# Side-chain replacements in a minibinder against a DUF1905 protein

The target is a DUF1905 domain-containing protein from Rhizobiaceae.

Target sequence: MSATGQVIRFEAEVIRFDGAGGWHAVFLPDDAASEARFFGRPNALGSIAVIVDVNTSSARTSLFPDKQRQSFLLPLNARLRKDAEITAGDRIAVVLTLID

Starting binder sequence: SLRDLEDEADAKGFQAFLFQREYDDLVKRGAPDKEFLTLLKKVIIDLGMVRDHIKEVIQYIKENN

This is the structural model for those sequences.
């Protein structure tokens, strides 16, 4: 593991948002969200750049703040979902690498 | 890389989606700040355009390689 990026590991349930785009995401559980807030370097909108790994599949994205749950949303794009065979309702193991 | 561009376009799309949800929620709650709503809508549109322009670059790269 490189010393240049903090790694956060957690399990979460995949949700599908109603509305345009058919977006899928997970909420970070409380411990993971606390790690992201402590170690992350948010931009002006509060988002934290990450690399997400699920199984052997990887994508670049961000943690997007969610004020209601005092947590973050992590989107799972269509390519990542296809490659990792992710469906809404699945509980997945996620590895995040924070990007500075 | 081409994959990084695709991921960036998706990230812009998700940000626009979240701002649209915030916009819709503010309207539903009878938000009084009309100027803020106008500015937020402009940001949503701009994010969508950035995503679409990234997709145009992606398509150009695919067609010329």
């Amino acid at each position: 593991m490189s010393a240049t990026g903090q790694v956060i590991r957690f399990e979460a349930e995949v949700i599908r948002f109603d509305g345009a785009g058919g977006w899928h995401a997970v909420f970070l559980p409380d411990d993971a969200a606390s790690e992201a807030r402590f170690f992350g370097r948010p931009n002006a909108l509060g988002s934290i750049a990450v690399i997400v790994d699920v199984n052997t599949s990887s994508a670049r994205t961000s943690l997007f703040p969610d004020k209601q749950r005092q947590s973050f949303l992590l989107p799972l794009n269509a390519r990542l979902r296809k490659d990792a065979e992710i469906t809404a309702g699945d509980r997945i193991a996620v590895v995040l690498t924070l990007i500075d | 890389s081409l994959r990084d561009l695709e991921d960036e376009a998706d990230a812009k799309g998700f940000q626009a989606f979240l701002f649209q949800r915030e916009y819709d929620d503010l309207v539903k709650r009878g938000a009084p700040d009309k100027e803020f709503l106008t500015l937020l809508k402009k940001v949503i549109i701009d994010l969508g355009m950035v995503r679409d322009h990234i997709k145009e670059v992606i398509q150009y790269i695919k067609e010329n390689n």

All structures and changes in binding described here are computed predictions, not measurements.

1. D46L replaces an aspartate in the binder's second helix that makes no lasting contact with the target. The variant outperforms the starting design in silico and becomes the reference, the best design so far, against which further replacements are made and judged. Leu46 makes no lasting contact either, so the interface does not explain the gain. Leucine may help by suiting a helix better than aspartate does.

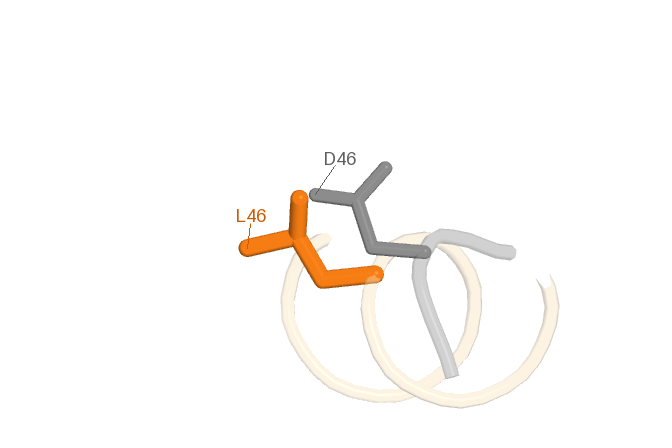
D46L, with no target residue close enough to draw; in close-ups the old side chain is gray, the new one orange and the target's residues blue. Dashes in these pictures mark polar contacts in a single prediction; the text goes by what most predictions agree on, which may be fewer bonds.

2. Q15H and R21Y alter the first helix, where Gln15 rests against the target's Phe64 and Arg21 against its Phe17. The calculation strongly disfavors the pair, and the reference stands. The variant cannot be placed reliably on the target, so its contacts are unknown. Rigid rings may fit these sites less well than flexible side chains, but neither replacement can be singled out.

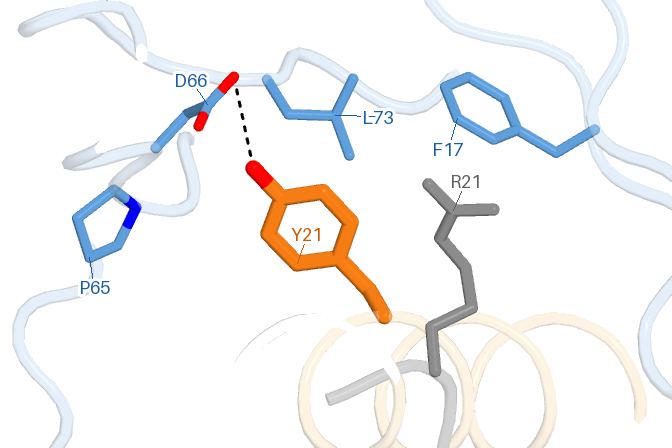
R21Y with the target's Phe17, Pro65, Asp66 and Leu73.

3. R3Q replaces a first-helix arginine lying against the target's like-charged Arg79, while M49F replaces a second-helix methionine with no stable target contact. The variant performs about as well as the reference in silico and is not retained. Gln3 stays against Arg79 and hydrogen-bonds to the backbone of the target's Ser58, while Phe49 finds no steady partner. Relieving the apparent repulsion brings no net benefit in this pairing.

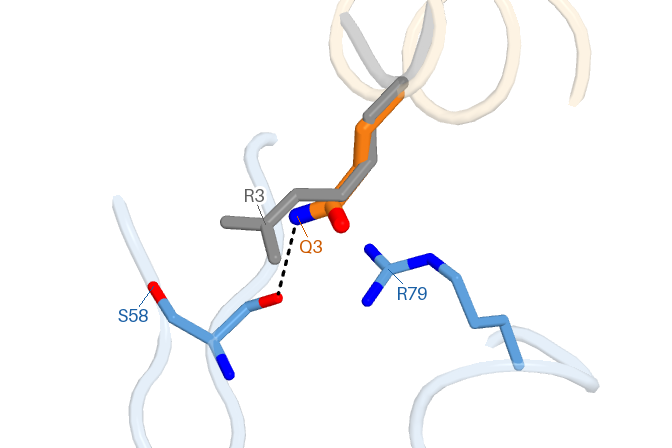
R3Q with the target's Ser58 and Arg79.

4. D24E, in the first helix, is combined with M49F; neither original residue holds a contact with the target. This variant outperforms the reference by a wide margin in silico, and both replacements are carried forward. Glu24 stays clear of the target, but Phe49 now lies against its loop residues Asn43 and Leu45. The binder's Glu8, Ala11 and Gln15 also gain contacts, with the target's Arg60, Thr61 and Leu45 respectively. Covering the nonpolar Leu45 is a plausible source of the gain, yet M49F brought neither these loop contacts nor an advantage alongside R3Q, so the credit belongs to the pair.

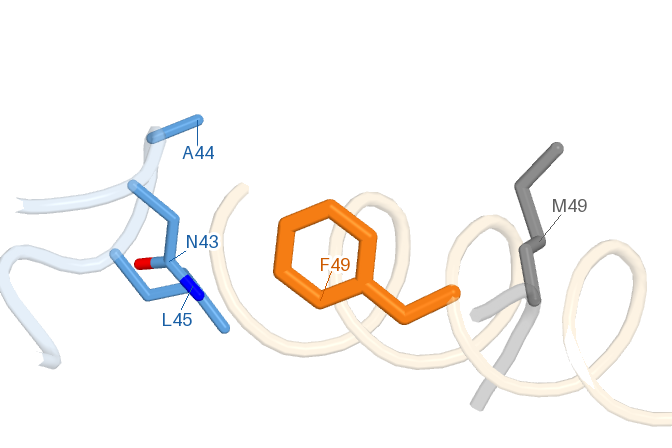
M49F with the target's Asn43, Ala44 and Leu45, the old binder superimposed on the new pose.

5. F14W and F17P replace two phenylalanines of the first helix. The binder's Phe14 sits among the target's Phe17, Trp23, Phe64, Leu73 and Pro75, and the binder's own Phe17 meets the target's Phe17 and Trp23. The variant underperforms severely in silico and is discarded. No trustworthy binding pose emerges. Tryptophan may be too large for this hydrophobic patch, and proline, lacking a backbone amide hydrogen, may disrupt the helix; either could suffice.

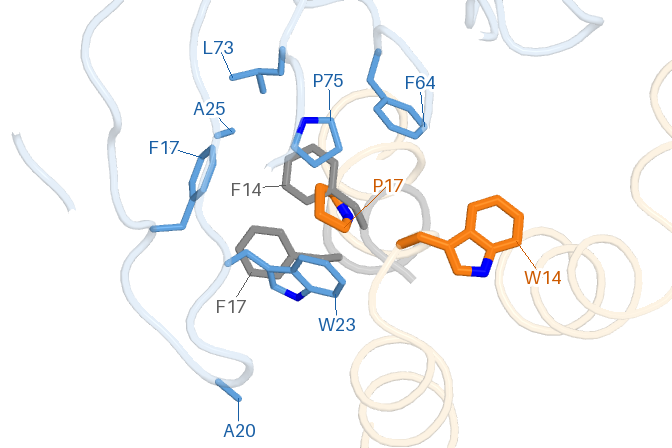
F14W and F17P, superimposed on the reference pose, with the target's Phe17, Ala20, Trp23, Ala25, Phe64, Leu73 and Pro75.

6. L46Y changes a binder leucine that, in the current reference, only grazes the target's Leu45. The calculation has no real preference, and leucine is kept. Tyr46 is equally peripheral, which probably explains why its larger ring adds nothing. Elsewhere, the binder's Glu8 and Gln15 lose contact with the target's Arg60 and Leu45, and its Asp10 loses a hydrogen bond to the target's Asn77, without evident net cost.

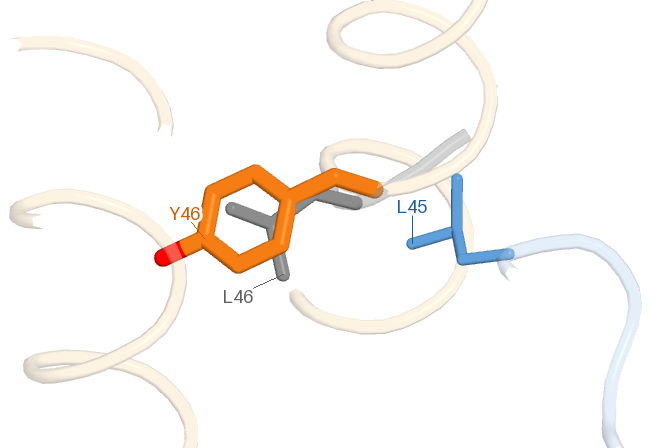
L46Y with the target's Leu45.

7. Q15N shortens a binder glutamine that now touches the target's Leu45 and Phe64 and hydrogen-bonds to its Ser47. The result is essentially unchanged in silico, so the reference remains. Asn15 keeps only the Phe64 contact, and the bond from the binder's Asp10 to Asn77 is again absent. A smaller amide apparently fits, and the bond to Ser47 seems dispensable.

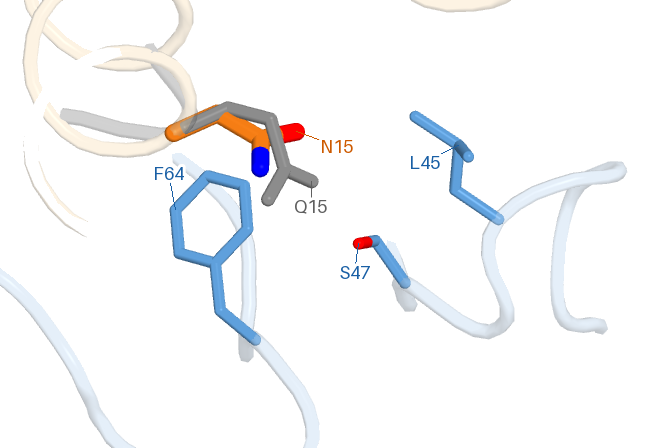
Q15N with the target's Leu45, Ser47 and Phe64.

8. F19L replaces a first-helix phenylalanine that leans on the target's Leu45. The variant is neither favored nor disfavored by the calculation and is not adopted. Leu19 no longer holds the contact, perhaps at little cost because other binder residues also surround Leu45.

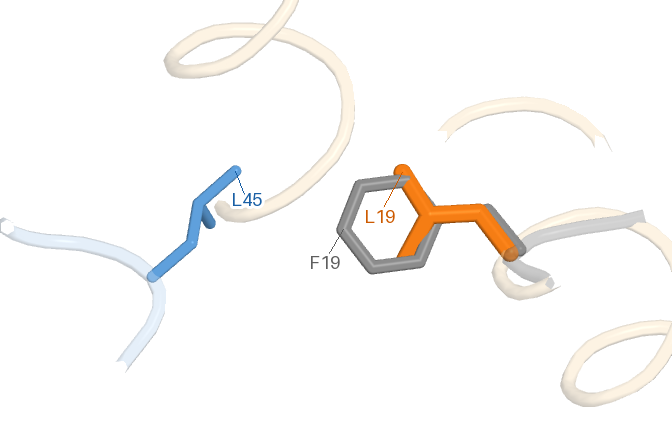
F19L with the target's Leu45.

9. F14L alone changes the binder residue seated among the target's Phe17, Trp23, Phe64, Leu73 and Pro75. It is heavily disfavored by the calculation, and Phe14 stays. Leucine still touches Trp23, Phe64 and Pro75 but no longer reaches Phe17 or Leu73. The binder's Arg21 and Asp4 also lose close contact with the target's Phe17 and Arg60, and the bond from Asp10 to Asn77 disappears. Hydrophobicity alone seems insufficient here: the patch appears to need the reach and flat shape of a phenyl ring.

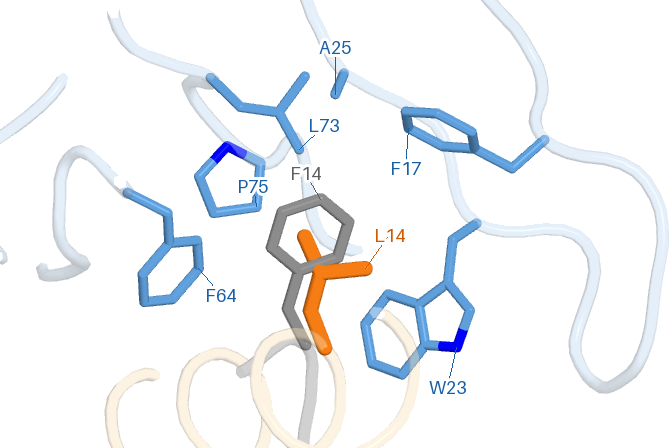
F14L with the target's Phe17, Trp23, Ala25, Phe64, Leu73 and Pro75.

10. L46E puts a negative charge in place of the binder leucine at the fringe of the target's Leu45. In silico the variant is level with the reference, which is retained. Glu46 also just brushes Leu45, while the binder's Asp4 and Glu8 fit less closely against the target's Arg60 and Gln15 leaves Leu45. Since leucine, tyrosine and glutamate all serve, the earlier gain from D46L may reflect aspartate's poor helix propensity more than its charge.

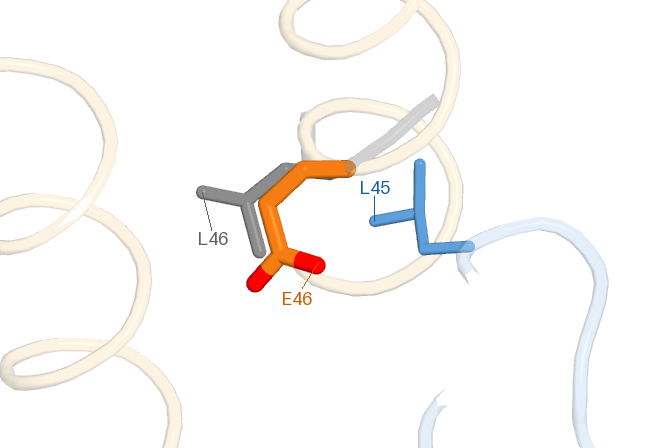
L46E with the target's Leu45.

11. R51K exchanges one basic residue for another at a second-helix position with no persistent target contact. The calculation rates the two designs about equally, and arginine is kept. Lys51 likewise has no partner on the target, as expected of a conservative change outside the interface. The bond between the binder's Asp10 and the target's Asn77 lapses once more without apparent penalty.

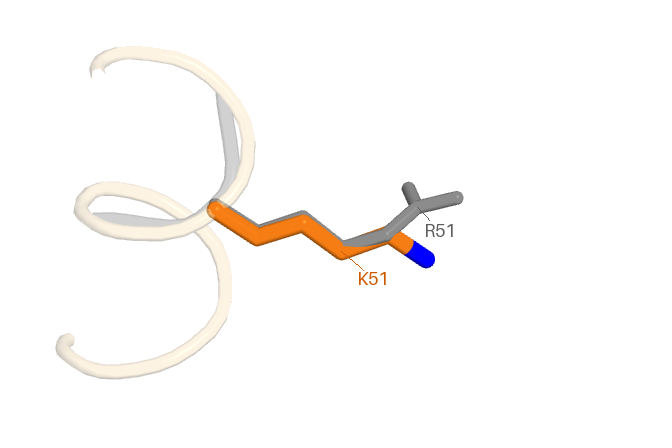
R51K, with no target residue close enough to draw.

12. D10R replaces the binder aspartate that hydrogen-bonds to the target's Asn77, and F49R the ring lying against its Asn43 and Leu45. Together they underperform greatly in silico and are dropped. Arg10 touches Trp23 and Asn77 without the hydrogen bond, and Arg49 has no stable contact. The binder's Asp4 loses its salt bridge to the target's Arg60, and its Asp7 leaves Ala59. Both uncovering Leu45 and adding positive charge against an arginine-bearing surface could contribute, and their effects cannot be separated.

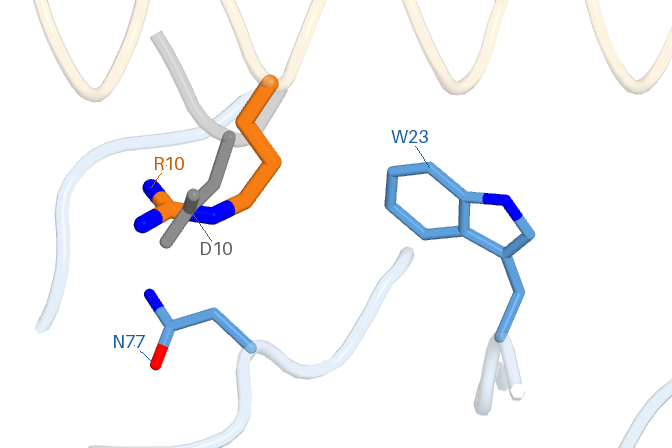
D10R with the target's Trp23 and Asn77.

13. K42I replaces a second-helix lysine that lies along the target's Leu45. The calculation disfavors the variant, and lysine remains. Ile42 does not keep that contact, the binder's Gln15 and Ile45 also lose hold of Leu45, and its Glu8 leaves Arg60. The long hydrocarbon stem of lysine probably reaches a surface that the shorter, branched isoleucine cannot.

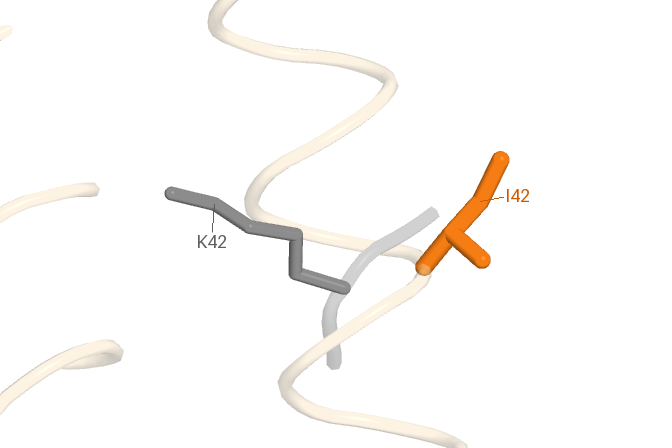
K42I, the old binder superimposed on the new pose, with no target residue close enough to draw.

14. F14Y adds a hydroxyl to the binder ring in the target's hydrophobic patch, while R21P replaces the arginine resting on the target's Phe17. The variant falls far short of the reference in silico and is set aside. Tyr14 touches Trp23, Phe64, Pro75 and Asn77 and hydrogen-bonds to the backbone of Leu76, but gives up Phe17 and Leu73. Pro21 holds no contact. The binder's Phe17 gains the target's Ala20, while the salt bridge from Asp4 to Arg60 is among the interactions lost. The hydroxyl may draw the ring out of position, although a proline in the helix could also account for the decline.

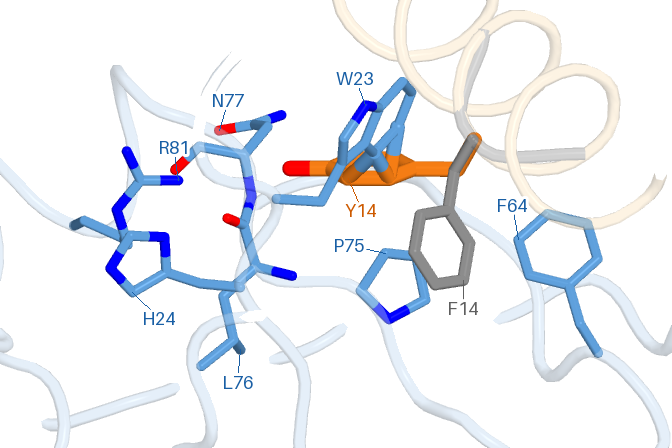
F14Y with the target's Trp23, His24, Phe64, Pro75, Leu76, Asn77 and Arg81.

15. E8K reverses the charge of a binder residue touching the target's Arg60, and K42R replaces the lysine beside its Leu45. The pair makes no appreciable difference in silico and is not carried forward. Lys8 makes only glancing contact with Arg60 and the bond from the binder's Asp10 to Asn77 is lost, but Arg42 preserves the Leu45 contact. This is consistent with position 42 needing a long side chain, and suggests that the charge at position 8 matters little.

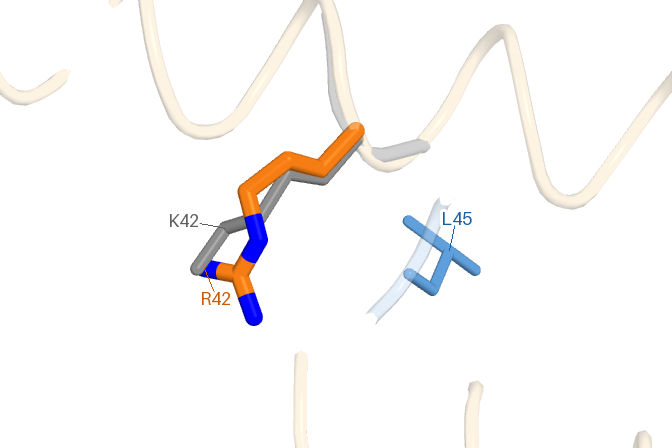
K42R with the target's Leu45.

16. Q15Y puts an aromatic ring in place of the binder glutamine that meets the target's Leu45, Ser47 and Phe64. The calculation disfavors it by a large margin, leaving the reference in place. Tyr15 touches the same residues and hydrogen-bonds to the backbone of Leu45, but the binder's Lys42 and Ile45 lose Leu45, and its Glu8 loses Arg60. The ring probably crowds the second helix away from the target's loop. Trouble with bulk would also fit the tolerance of asparagine and the poor result of the histidine-containing pair.

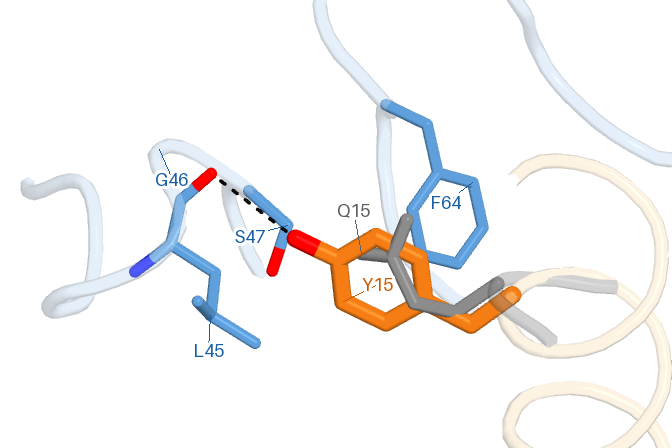
Q15Y with the target's Leu45, Gly46, Ser47 and Phe64.

17. E8D shortens the binder glutamate beside the target's Arg60, and F14R replaces the phenylalanine in the hydrophobic patch. The variant markedly underperforms in silico and is not kept. Asp8 forms a salt bridge with Arg60, and the binder's Phe17 gains the target's Ala20, while the bond from Asp10 to Asn77 is lost. Arg14 touches Trp23, Phe64 and Pro75 but misses Phe17 and Leu73, and it brings its charge near the target's Arg81. Given the result of F14L, position 14 is the likelier cause, though it is not isolated here.

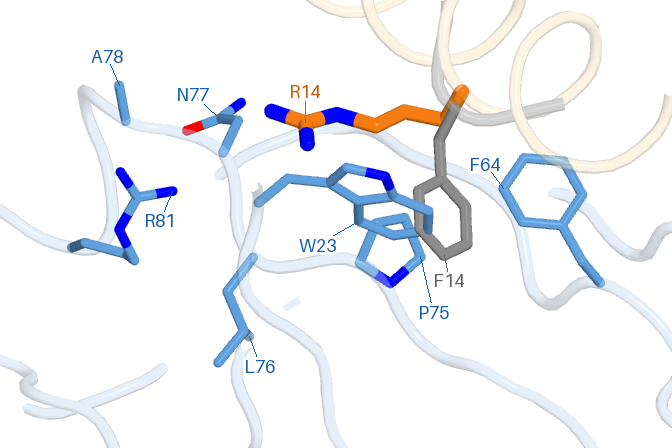
F14R with the target's Trp23, Phe64, Pro75, Leu76, Asn77, Ala78 and Arg81.

The best design overall is variant 4, which carries D24E, D46L and M49F. It far outperforms the starting design in silico, and its interface is predicted with confidence.

Final binder sequence: SLRDLEDEADAKGFQAFLFQREYEDLVKRGAPDKEFLTLLKKVIILLGFVRDHIKEVIQYIKENN

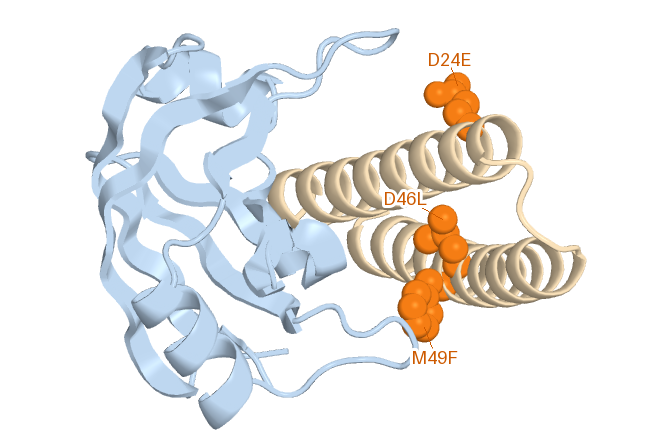
The final complex, with the target pale blue, the binder pale orange and the side chains that differ from the start as orange spheres.

The predictions favor a binder that fills the target's patch of Phe17, Trp23, Phe64, Leu73 and Pro75 with phenylalanine at position 14, flanked by the binder's Phe17, Leu18 and Arg21. They also favor covering the target's Leu45, with a long lysine or arginine at binder position 42, Ile45 nearby and Phe49, whose benefit appears only together with Glu24. Position 15 is best kept a modest amide, glutamine or asparagine. The binder's acidic Asp4 and Asp7 pair with the target's Arg60 and Arg79 in the best model, although neither is tested by replacement. Positions 3, 8, 19, 46 and 51 appear more forgiving, apart from aspartate at 46.

The calculation argues against giving up Phe14, placing a bulky ring at position 15 or using a short branched residue at 42. On the weaker evidence of paired replacements, it also argues against proline in the first helix and arginine at positions 10 and 49. New hydrogen bonds and salt bridges bring no predicted advantage in variants that lose hydrophobic contacts.